# Mutating a nanobody against a YxeA family protein

The target was a YxeA family protein from Lactobacillaceae.

Target sequence: MRKWIYALVALIVVGLGFGWYQYEYGGQSYYTKITTKGERQVRTADNGDKYIDYQYKLPAYNKAGDKRTVDFNGNKERPLKRNAYLQLKVSRQKGVISWQAVTKGDVPAKATAKLDE

Starting nanobody, numbered sequentially rather than by an antibody scheme: EVQLVESGGGVVQPGGSLRLSCAASGFTFSTSHMYWYRQAAGIERELIASIYWDGDTKYVDSVKGRFTISRDNSENTMYLQMNSLRAEDTGLYYCARGRNGVGSSPPGSASNIDYWGQGTLVTVSS

The predicted pose of the binder on its target:
């Protein structure tokens, strides 16, 4: 009887832990607009070679209009195209996981309203 | 399903030209970074040219001035125009799609590639 109670409690704890992990580390969609040229950086690859990238710190908004400052690399040796819209996957614990360009029409209306003024 | 299909490879004499095509489907081509890689026998794949979604391009030094990467978003196709071909350009040429925003890897490195084509063979032989 007691070992079944302990087993149930363990399953609940594991389930709550997994749910919390997914919430903290799972990506959520945010949208930003490239309003700056970014900060040019010289970076070092794992093999020791140097390369150029650009760092961006910009406001981003989810589909509900909630604001978050995002920090991400342009992954390009020159600045990203000014006024481009990006969709980012953002984890609460890891920050920006990935991003890609999107058209303005792909951006949720509440996010567009914030990004365009 | 993402598909990248290369074509246009063949046998050509030194100094000759070839134009490779990469037909893309299963994703939004116009918003993707795209790359050409090549692989000579016994060597790891090497990045040779990049074209970003906004049209910017980059080349490795060994192909600068000889190769031109381009894209046609209305046809979902990337191209590689190869001029002044040399024996050392012989190899399999791969089309690749990149992802962004993660890691400290250089742009277009293999760790930033999420899809590869099957390759088209280019042979430069006299």
């Amino acid at each position: 009887m007691r070992k079944w109670i302990y087993a149930l409690v363990a399953l609940i704890v594991v389930g709550l832990g997994f749910g919390w992990y997914q919430y903290e580390y799972g990506g959520q969609s945010y949208y930003t607009k490239i309003t700056t040229k970014g900060e040019r950086q010289v970076r070092t690859a794992d093999n020791g070679d140097k390369y150029i990238d650009y760092q961006y710190k910009l406001p981003a908004y989810n589909k509900a209009g909630d604001k978050r400052t995002v920090d991400f690399n342009g992954n390009k040796e020159r600045p990203l195209k000014r006024n481009a819209y990006l969709q980012l996957k953002v984890s609460r614990q890891k920050g920006v996981i990935s991003w890609q360009a999107v058209t303005k029409g792909d951006v949720p209306a509440k996010a567009t309203a914030k990004l365009d003024e | 399903e993402v598909q990248l299909v290369e074509s246009g490879g063949g046998v050509v004499q030194p100094g000759g030209s070839l134009r490779l095509s990469c037909a893309a489907s299963g994703f939004t081509f116009s918003t993707s970074h795209m790359y050409w890689y090549r692989q000579a026998a016994g060597i790891e794949r090497e990045l040779i040219a990049s074209i970003y979604w906004d049209g910017d391009t980059k080349y490795v030094d060994s192909v600068k001035g000889r190769f031109t990467i381009s894209r046609d978003n209305s046809e979902n196709t990337m191209y590689l125009q190869m001029n002044s071909l040399r024996a050392e350009d012989t190899g399999l040429y791969y089309c690749a799609r990149g992802r962004n925003g993660v890691g400290s890897s250089p742009p277009g490195s293999a760790s930033n590639i999420d899809y590869w084509g099957q390759g088209t063979l280019v042979t430069v032989s006299s």

All structures and binding outcomes described here were predicted by computer, not measured.

## Step 1: S105D

Ser105, in the binder's CDR3, made only glancing contact with target Tyr51. The binder with S105D was predicted to match the running best, at this point the starting design, and the mutation was not kept.

The aspartate lay near target Asp46, which is also negatively charged, and binder Pro107 lost its contact with target Lys76. Both changes looked unhelpful, but the loop apparently accommodated them at little cost.

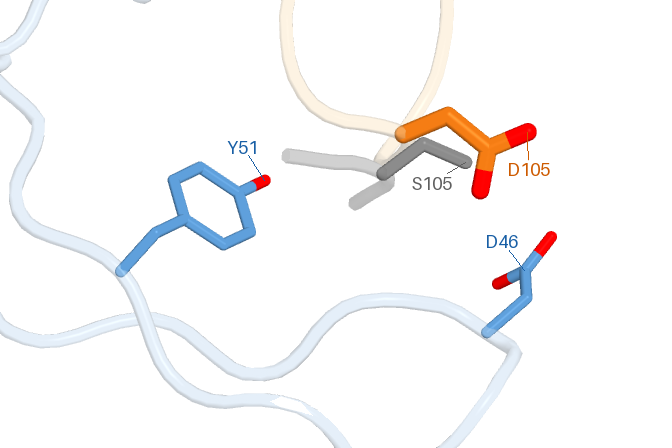
S105D, with the old side chain in gray, the new one in orange, and target Asp46 and Tyr51 in blue. These views use one predicted model apiece and draw its polar contacts as dashes; some don't hold up in repeat predictions, and the text doesn't count them.

## Step 2: Y52K

Tyr52, in the binder's CDR2, rested against target Lys76. Swapping in Y52K left the nanobody a far weaker predicted binder than the running best, so tyrosine stayed.

The mutant could not be placed reliably on the target, leaving its contacts unknown. A likely explanation is that the mutation removed an aromatic surface suited to the long side chain of target Lys76 and put a repelling positive charge in its place.

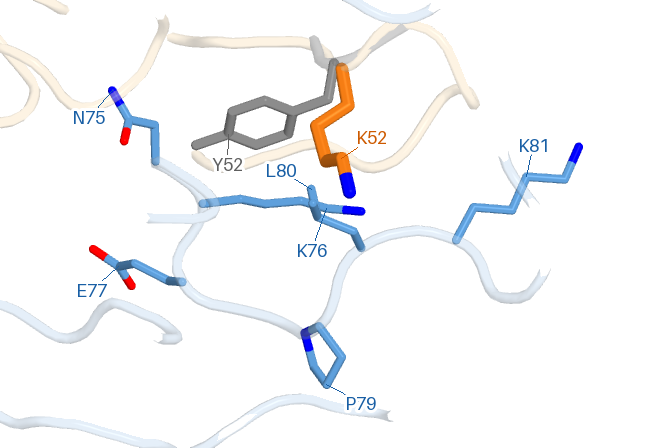
Y52K laid onto the earlier design's pose, with target residues including Asn75, Lys76, Glu77 and Lys81.

## Step 3: T31N

Thr31, in the binder's CDR1, touched target Ala101 and hydrogen-bonded to its backbone. In the T31N mutant, predicted binding was preserved, and the running best did not change.

Asparagine kept both interactions and also reached target Val102. The binder's own Val102, in CDR3, gained contacts with target Phe72 and Val96. One small polar residue seemed able to stand in for another, and the added contacts brought no clear benefit.

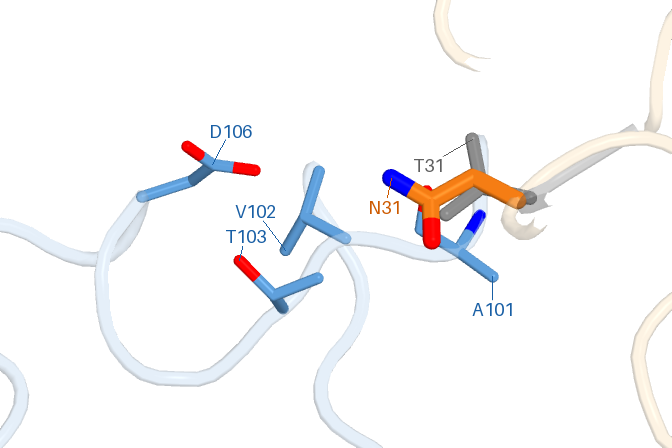
T31N beside target Ala101, Val102, Thr103 and Asp106.

## Step 4: P107H

Pro107, in the binder's CDR3, sat against target Tyr51, Asn75 and Lys76. P107H was unfavorable for predicted binding, and the running best kept its proline.

No dependable model of the complex emerged. Proline restricts the backbone while offering a compact nonpolar ring, so the larger, more polar histidine may have disturbed either the shape of the loop or its fit against the target.

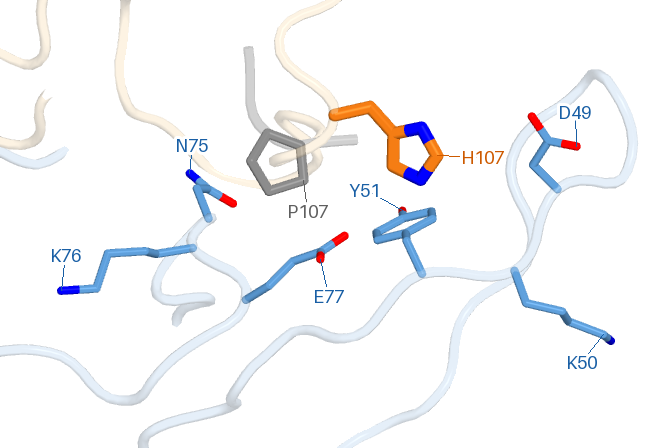
P107H among target residues including Tyr51, Asn75 and Lys76.

## Step 5: W53L

Trp53, in the binder's CDR2, covered a hydrophobic patch formed by target Leu80, Ala84, Trp99 and Ala101. The binder with W53L was predicted to underperform the running best and was set aside.

Its binding geometry remained uncertain. Leucine is hydrophobic but much smaller than tryptophan, and it probably could not span a patch assembled from separate stretches of the target chain.

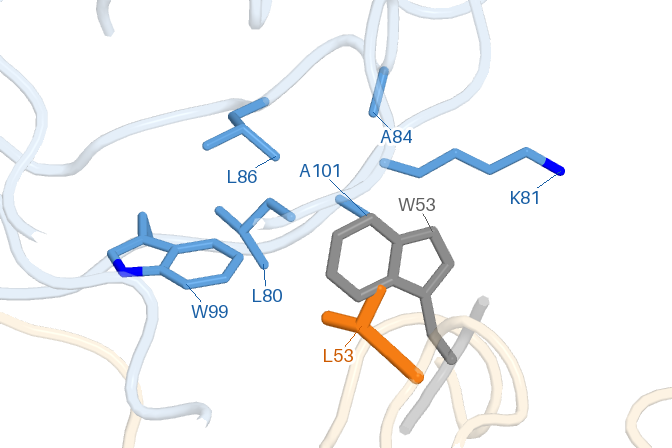
W53L with target residues including Leu80, Ala84, Trp99 and Ala101.

## Step 6: W53M

Methionine next replaced the same binder tryptophan, which lay across target Leu80, Ala84, Trp99 and Ala101. Swapping in W53M made the nanobody a much weaker binder in the prediction, and Trp53 was retained.

Again there was no trustworthy pose to inspect. Together with the leucine result, this suggested that hydrophobicity alone was insufficient. The patch seemed to need the broad, rigid face of the indole ring, which neither a branched nor a flexible aliphatic chain supplies.

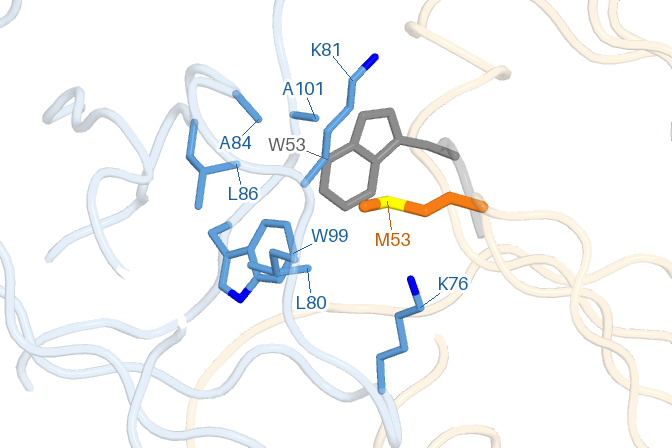
W53M with target residues including Leu80, Ala84, Leu86, Trp99 and Ala101.

## Step 7: K58R

Lys58, in the binder's CDR2, lay against target Glu77 and formed a salt bridge with it. In the K58R mutant, computed binding stayed level with the running best, and lysine remained.

Arginine made the same contact and the same salt bridge. Either long, positively charged side chain appeared to serve as a partner for this glutamate.

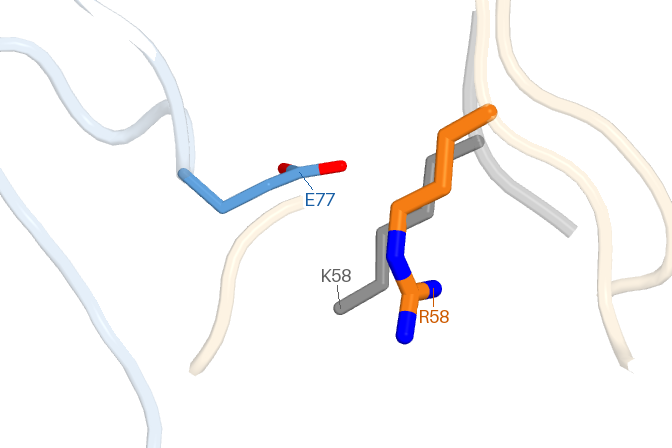
K58R opposite target Glu77.

## Step 8: D56P

Asp56, in the binder's CDR2, nestled against target Lys76 and Arg78 and formed salt bridges with both. D56P was strongly unfavorable for predicted binding and was discarded.

The modelling did not settle on a reliable complex. Proline cannot pair with basic residues, and it also constrains the backbone and lacks an amide hydrogen. Lost charge pairing and a distorted loop were both plausible causes, and this mutation could not separate them.

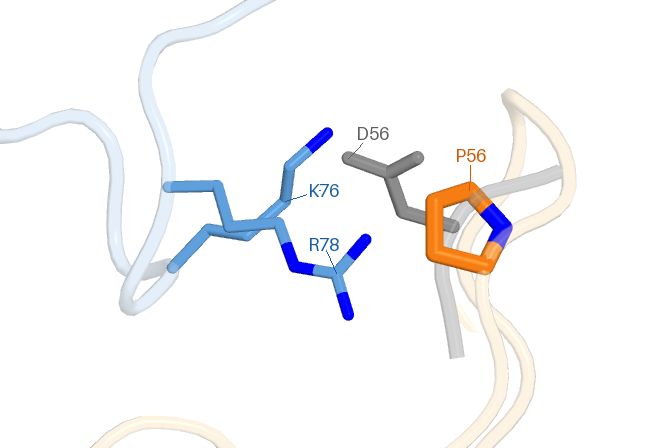
D56P beside target Lys76 and Arg78.

## Step 9: T31Y

This step returned to binder Thr31, with its contact and hydrogen bond to target Ala101. The binder with T31Y was predicted to outbind the running best and took its place.

Tyrosine gave up the hydrogen bond to the target's Ala101 backbone but stretched along target Ala101, Val102 and Thr103. It hydrogen-bonded to the backbone and side chain of that threonine, and to target Asp106. Elsewhere, binder Val102 gained a contact with target Phe72 and a hydrogen bond from its backbone to target Asn73.

Reach probably explained the difference from asparagine in step 3. The tyrosine ring could lie along the target surface while carrying its hydroxyl to polar partners that the shorter side chains had not engaged.

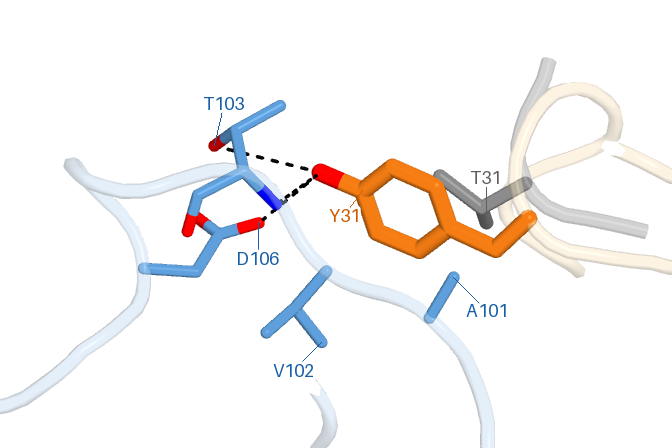
T31Y alongside target Ala101, Val102, Thr103 and Asp106.

## Step 10: S105G

In the running best, which now carried T31Y, the backbone of binder Ser105 hydrogen-bonded to target Tyr51. Swapping in S105G left the nanobody a stronger predicted binder, and the mutation was carried forward with T31Y.

Glycine only grazed target Tyr51. Hydrogen bonds also disappeared between binder Asn100 and the backbone of target Trp99, and between the backbones of binder Val102 and Gly103 and target Asn73. The contacts therefore did not explain the gain. Glycine allows backbone angles that are costly for serine or aspartate, so it may have eased strain in CDR3.

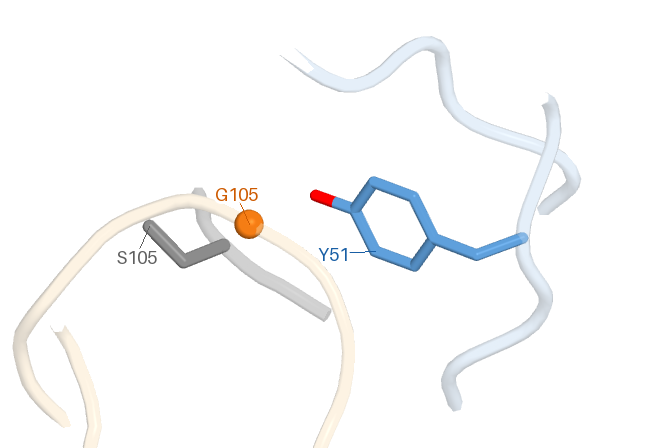
S105G next to target Tyr51.

## Step 11: Y52W

Binder Tyr52 still leaned on target Lys76, and in the running best it also hydrogen-bonded to target Glu77. In the Y52W mutant, predicted binding was diminished, so tyrosine was kept.

Tryptophan maintained the contact with target Lys76 but lost the hydrogen bond. Its penalty was milder than that of lysine in step 2, although the backgrounds differed. A reasonable inference is that an aromatic ring did part of the work here and the tyrosine hydroxyl added to it.

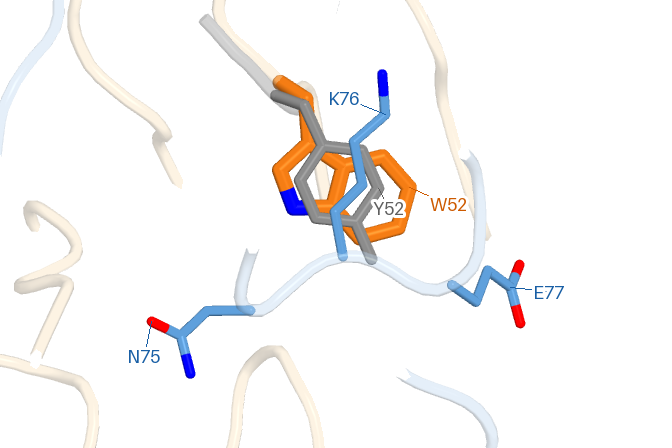
Y52W with target Asn75, Lys76 and Glu77.

## Step 12: D54M

Asp54, in the binder's CDR2, formed a salt bridge with target Lys76. It also touched target Lys81 and hydrogen-bonded to that residue's backbone. D54M was highly unfavorable for computed binding, and the running best stood.

The mutant's position on the target was too uncertain to interpret. Methionine is uncharged and a poor hydrogen-bond partner, so it presumably could not replace a carboxylate lying between lysines.

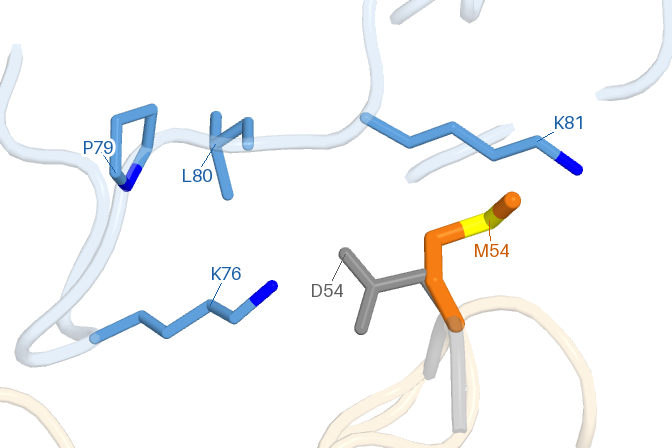
D54M laid onto the earlier design's pose, with target Lys76, Pro79, Leu80 and Lys81.

## Step 13: R99Y

Arg99, in the binder's CDR3, only brushed target Asn75 and Ile97. The binder with R99Y outbound the running best in the prediction, and the mutation joined T31Y and S105G.

Tyrosine settled against target Ser98, and binder Val102 gained a backbone-to-backbone hydrogen bond with target Ile97. Binder Trp53 lost its contact with target Ala84. The new ring may have helped seat CDR3 along the target strand containing Ile97 and Ser98. Removing a positive charge that had no acidic partner on the target may also have contributed.

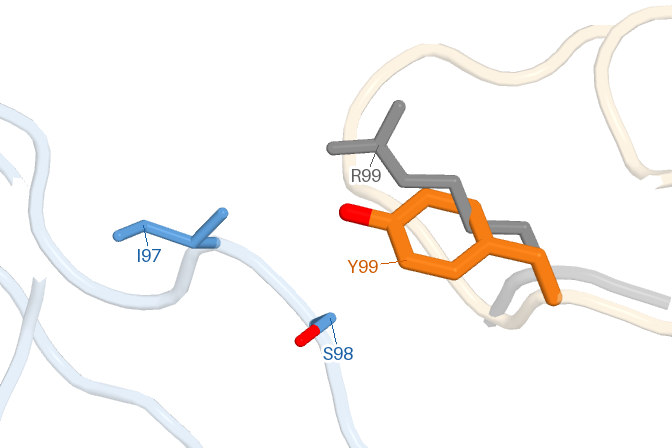
R99Y beside target Ile97 and Ser98.

## Step 14: V102S

Binder Val102, in CDR3, lay against target Ile97, and their backbones were hydrogen-bonded. Swapping in V102S left the nanobody an about equally good predicted binder, and the running best kept valine.

Serine lost the nonpolar contact but preserved the backbone hydrogen bond. This suggested that the position contributed more through its main chain than through its side chain.

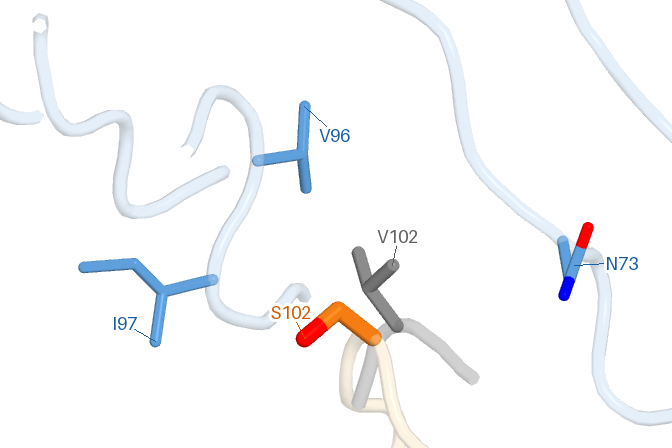
Binder mutation V102S with target Asn73, Val96 and Ile97.

## Step 15: D54Q

Glutamine replaced binder Asp54, which was salt-bridged to target Lys76 and in contact with target Lys81. In the D54Q mutant, predicted binding was greatly diminished, and aspartate was retained.

Glutamine hydrogen-bonded to target Lys76 and to the backbone of target Lys81, and it touched target Leu80 and Lys81. Binder Trp53 also gained a contact with target Leu86. The salt bridge, however, was gone. Since nonpolar methionine and polar glutamine both fared far worse than aspartate, the negative charge was probably what mattered, and neutral contacts did not make up for it.

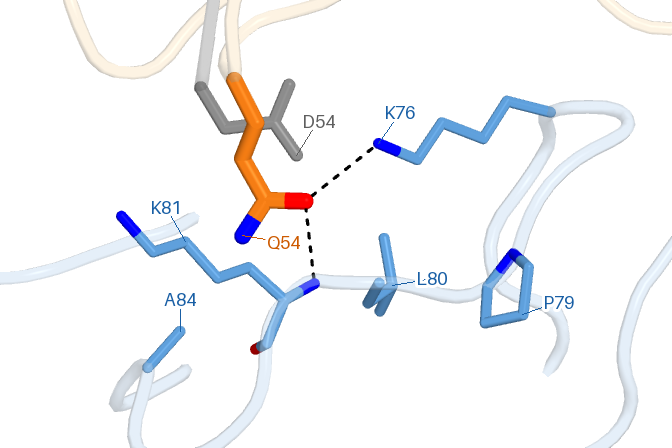
D54Q among target Lys76, Pro79, Leu80, Lys81 and Ala84.

## The final design

The best design overall carried T31Y, S105G and R99Y. It was predicted to bind far better than the starting nanobody, and its interface was modelled with confidence.

Final sequence: EVQLVESGGGVVQPGGSLRLSCAASGFTFSYSHMYWYRQAAGIERELIASIYWDGDTKYVDSVKGRFTISRDNSENTMYLQMNSLRAEDTGLYYCARGYNGVGSGPPGSASNIDYWGQGTLVTVSS

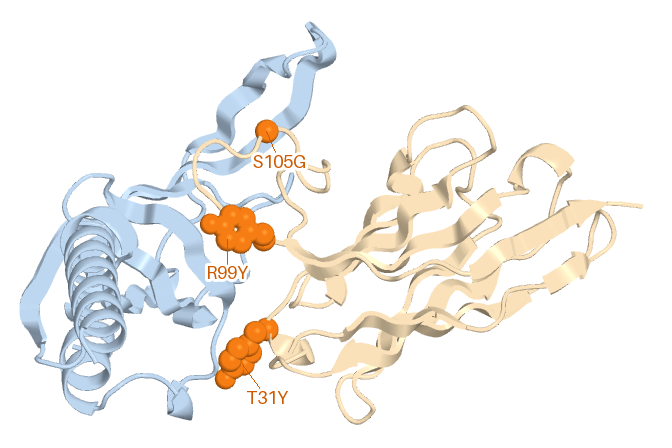
The whole final complex, with the target in pale blue, the binder in pale orange and the side chains that differ from the start as orange spheres.

## What this target wants from a binder

The predictions favored leaving the core of CDR2 intact. Binder Asp54 and Asp56 supplied negative charge to a basic target loop, both pairing with its Lys76 and the latter also with its Arg78. Binder Trp53 laid a large aromatic face over target Leu80, Trp99 and Ala101, while binder Tyr52 offered a ring to target Lys76 and a hydrogen bond to target Glu77. At binder position 58, lysine and arginine served about equally well.

The predicted gains came from CDR1 and CDR3. Tyrosine was favored at binder position 31, where it reached target Thr103 and Asp106, and at position 99, against target Ser98. Glycine was favored at position 105, possibly for its flexibility, and proline was preferred to histidine at 107. In the final model, binder Asn100 and Val102 formed backbone-to-backbone hydrogen bonds with target Trp99 and Ile97, respectively, and binder position 102 tolerated serine.

The predictions argued against removing the binder's acids at 54 or 56, although only proline was tried at the latter. They also disfavored an aliphatic replacement for binder Trp53, and either a positive charge or a bulkier ring in place of binder Tyr52.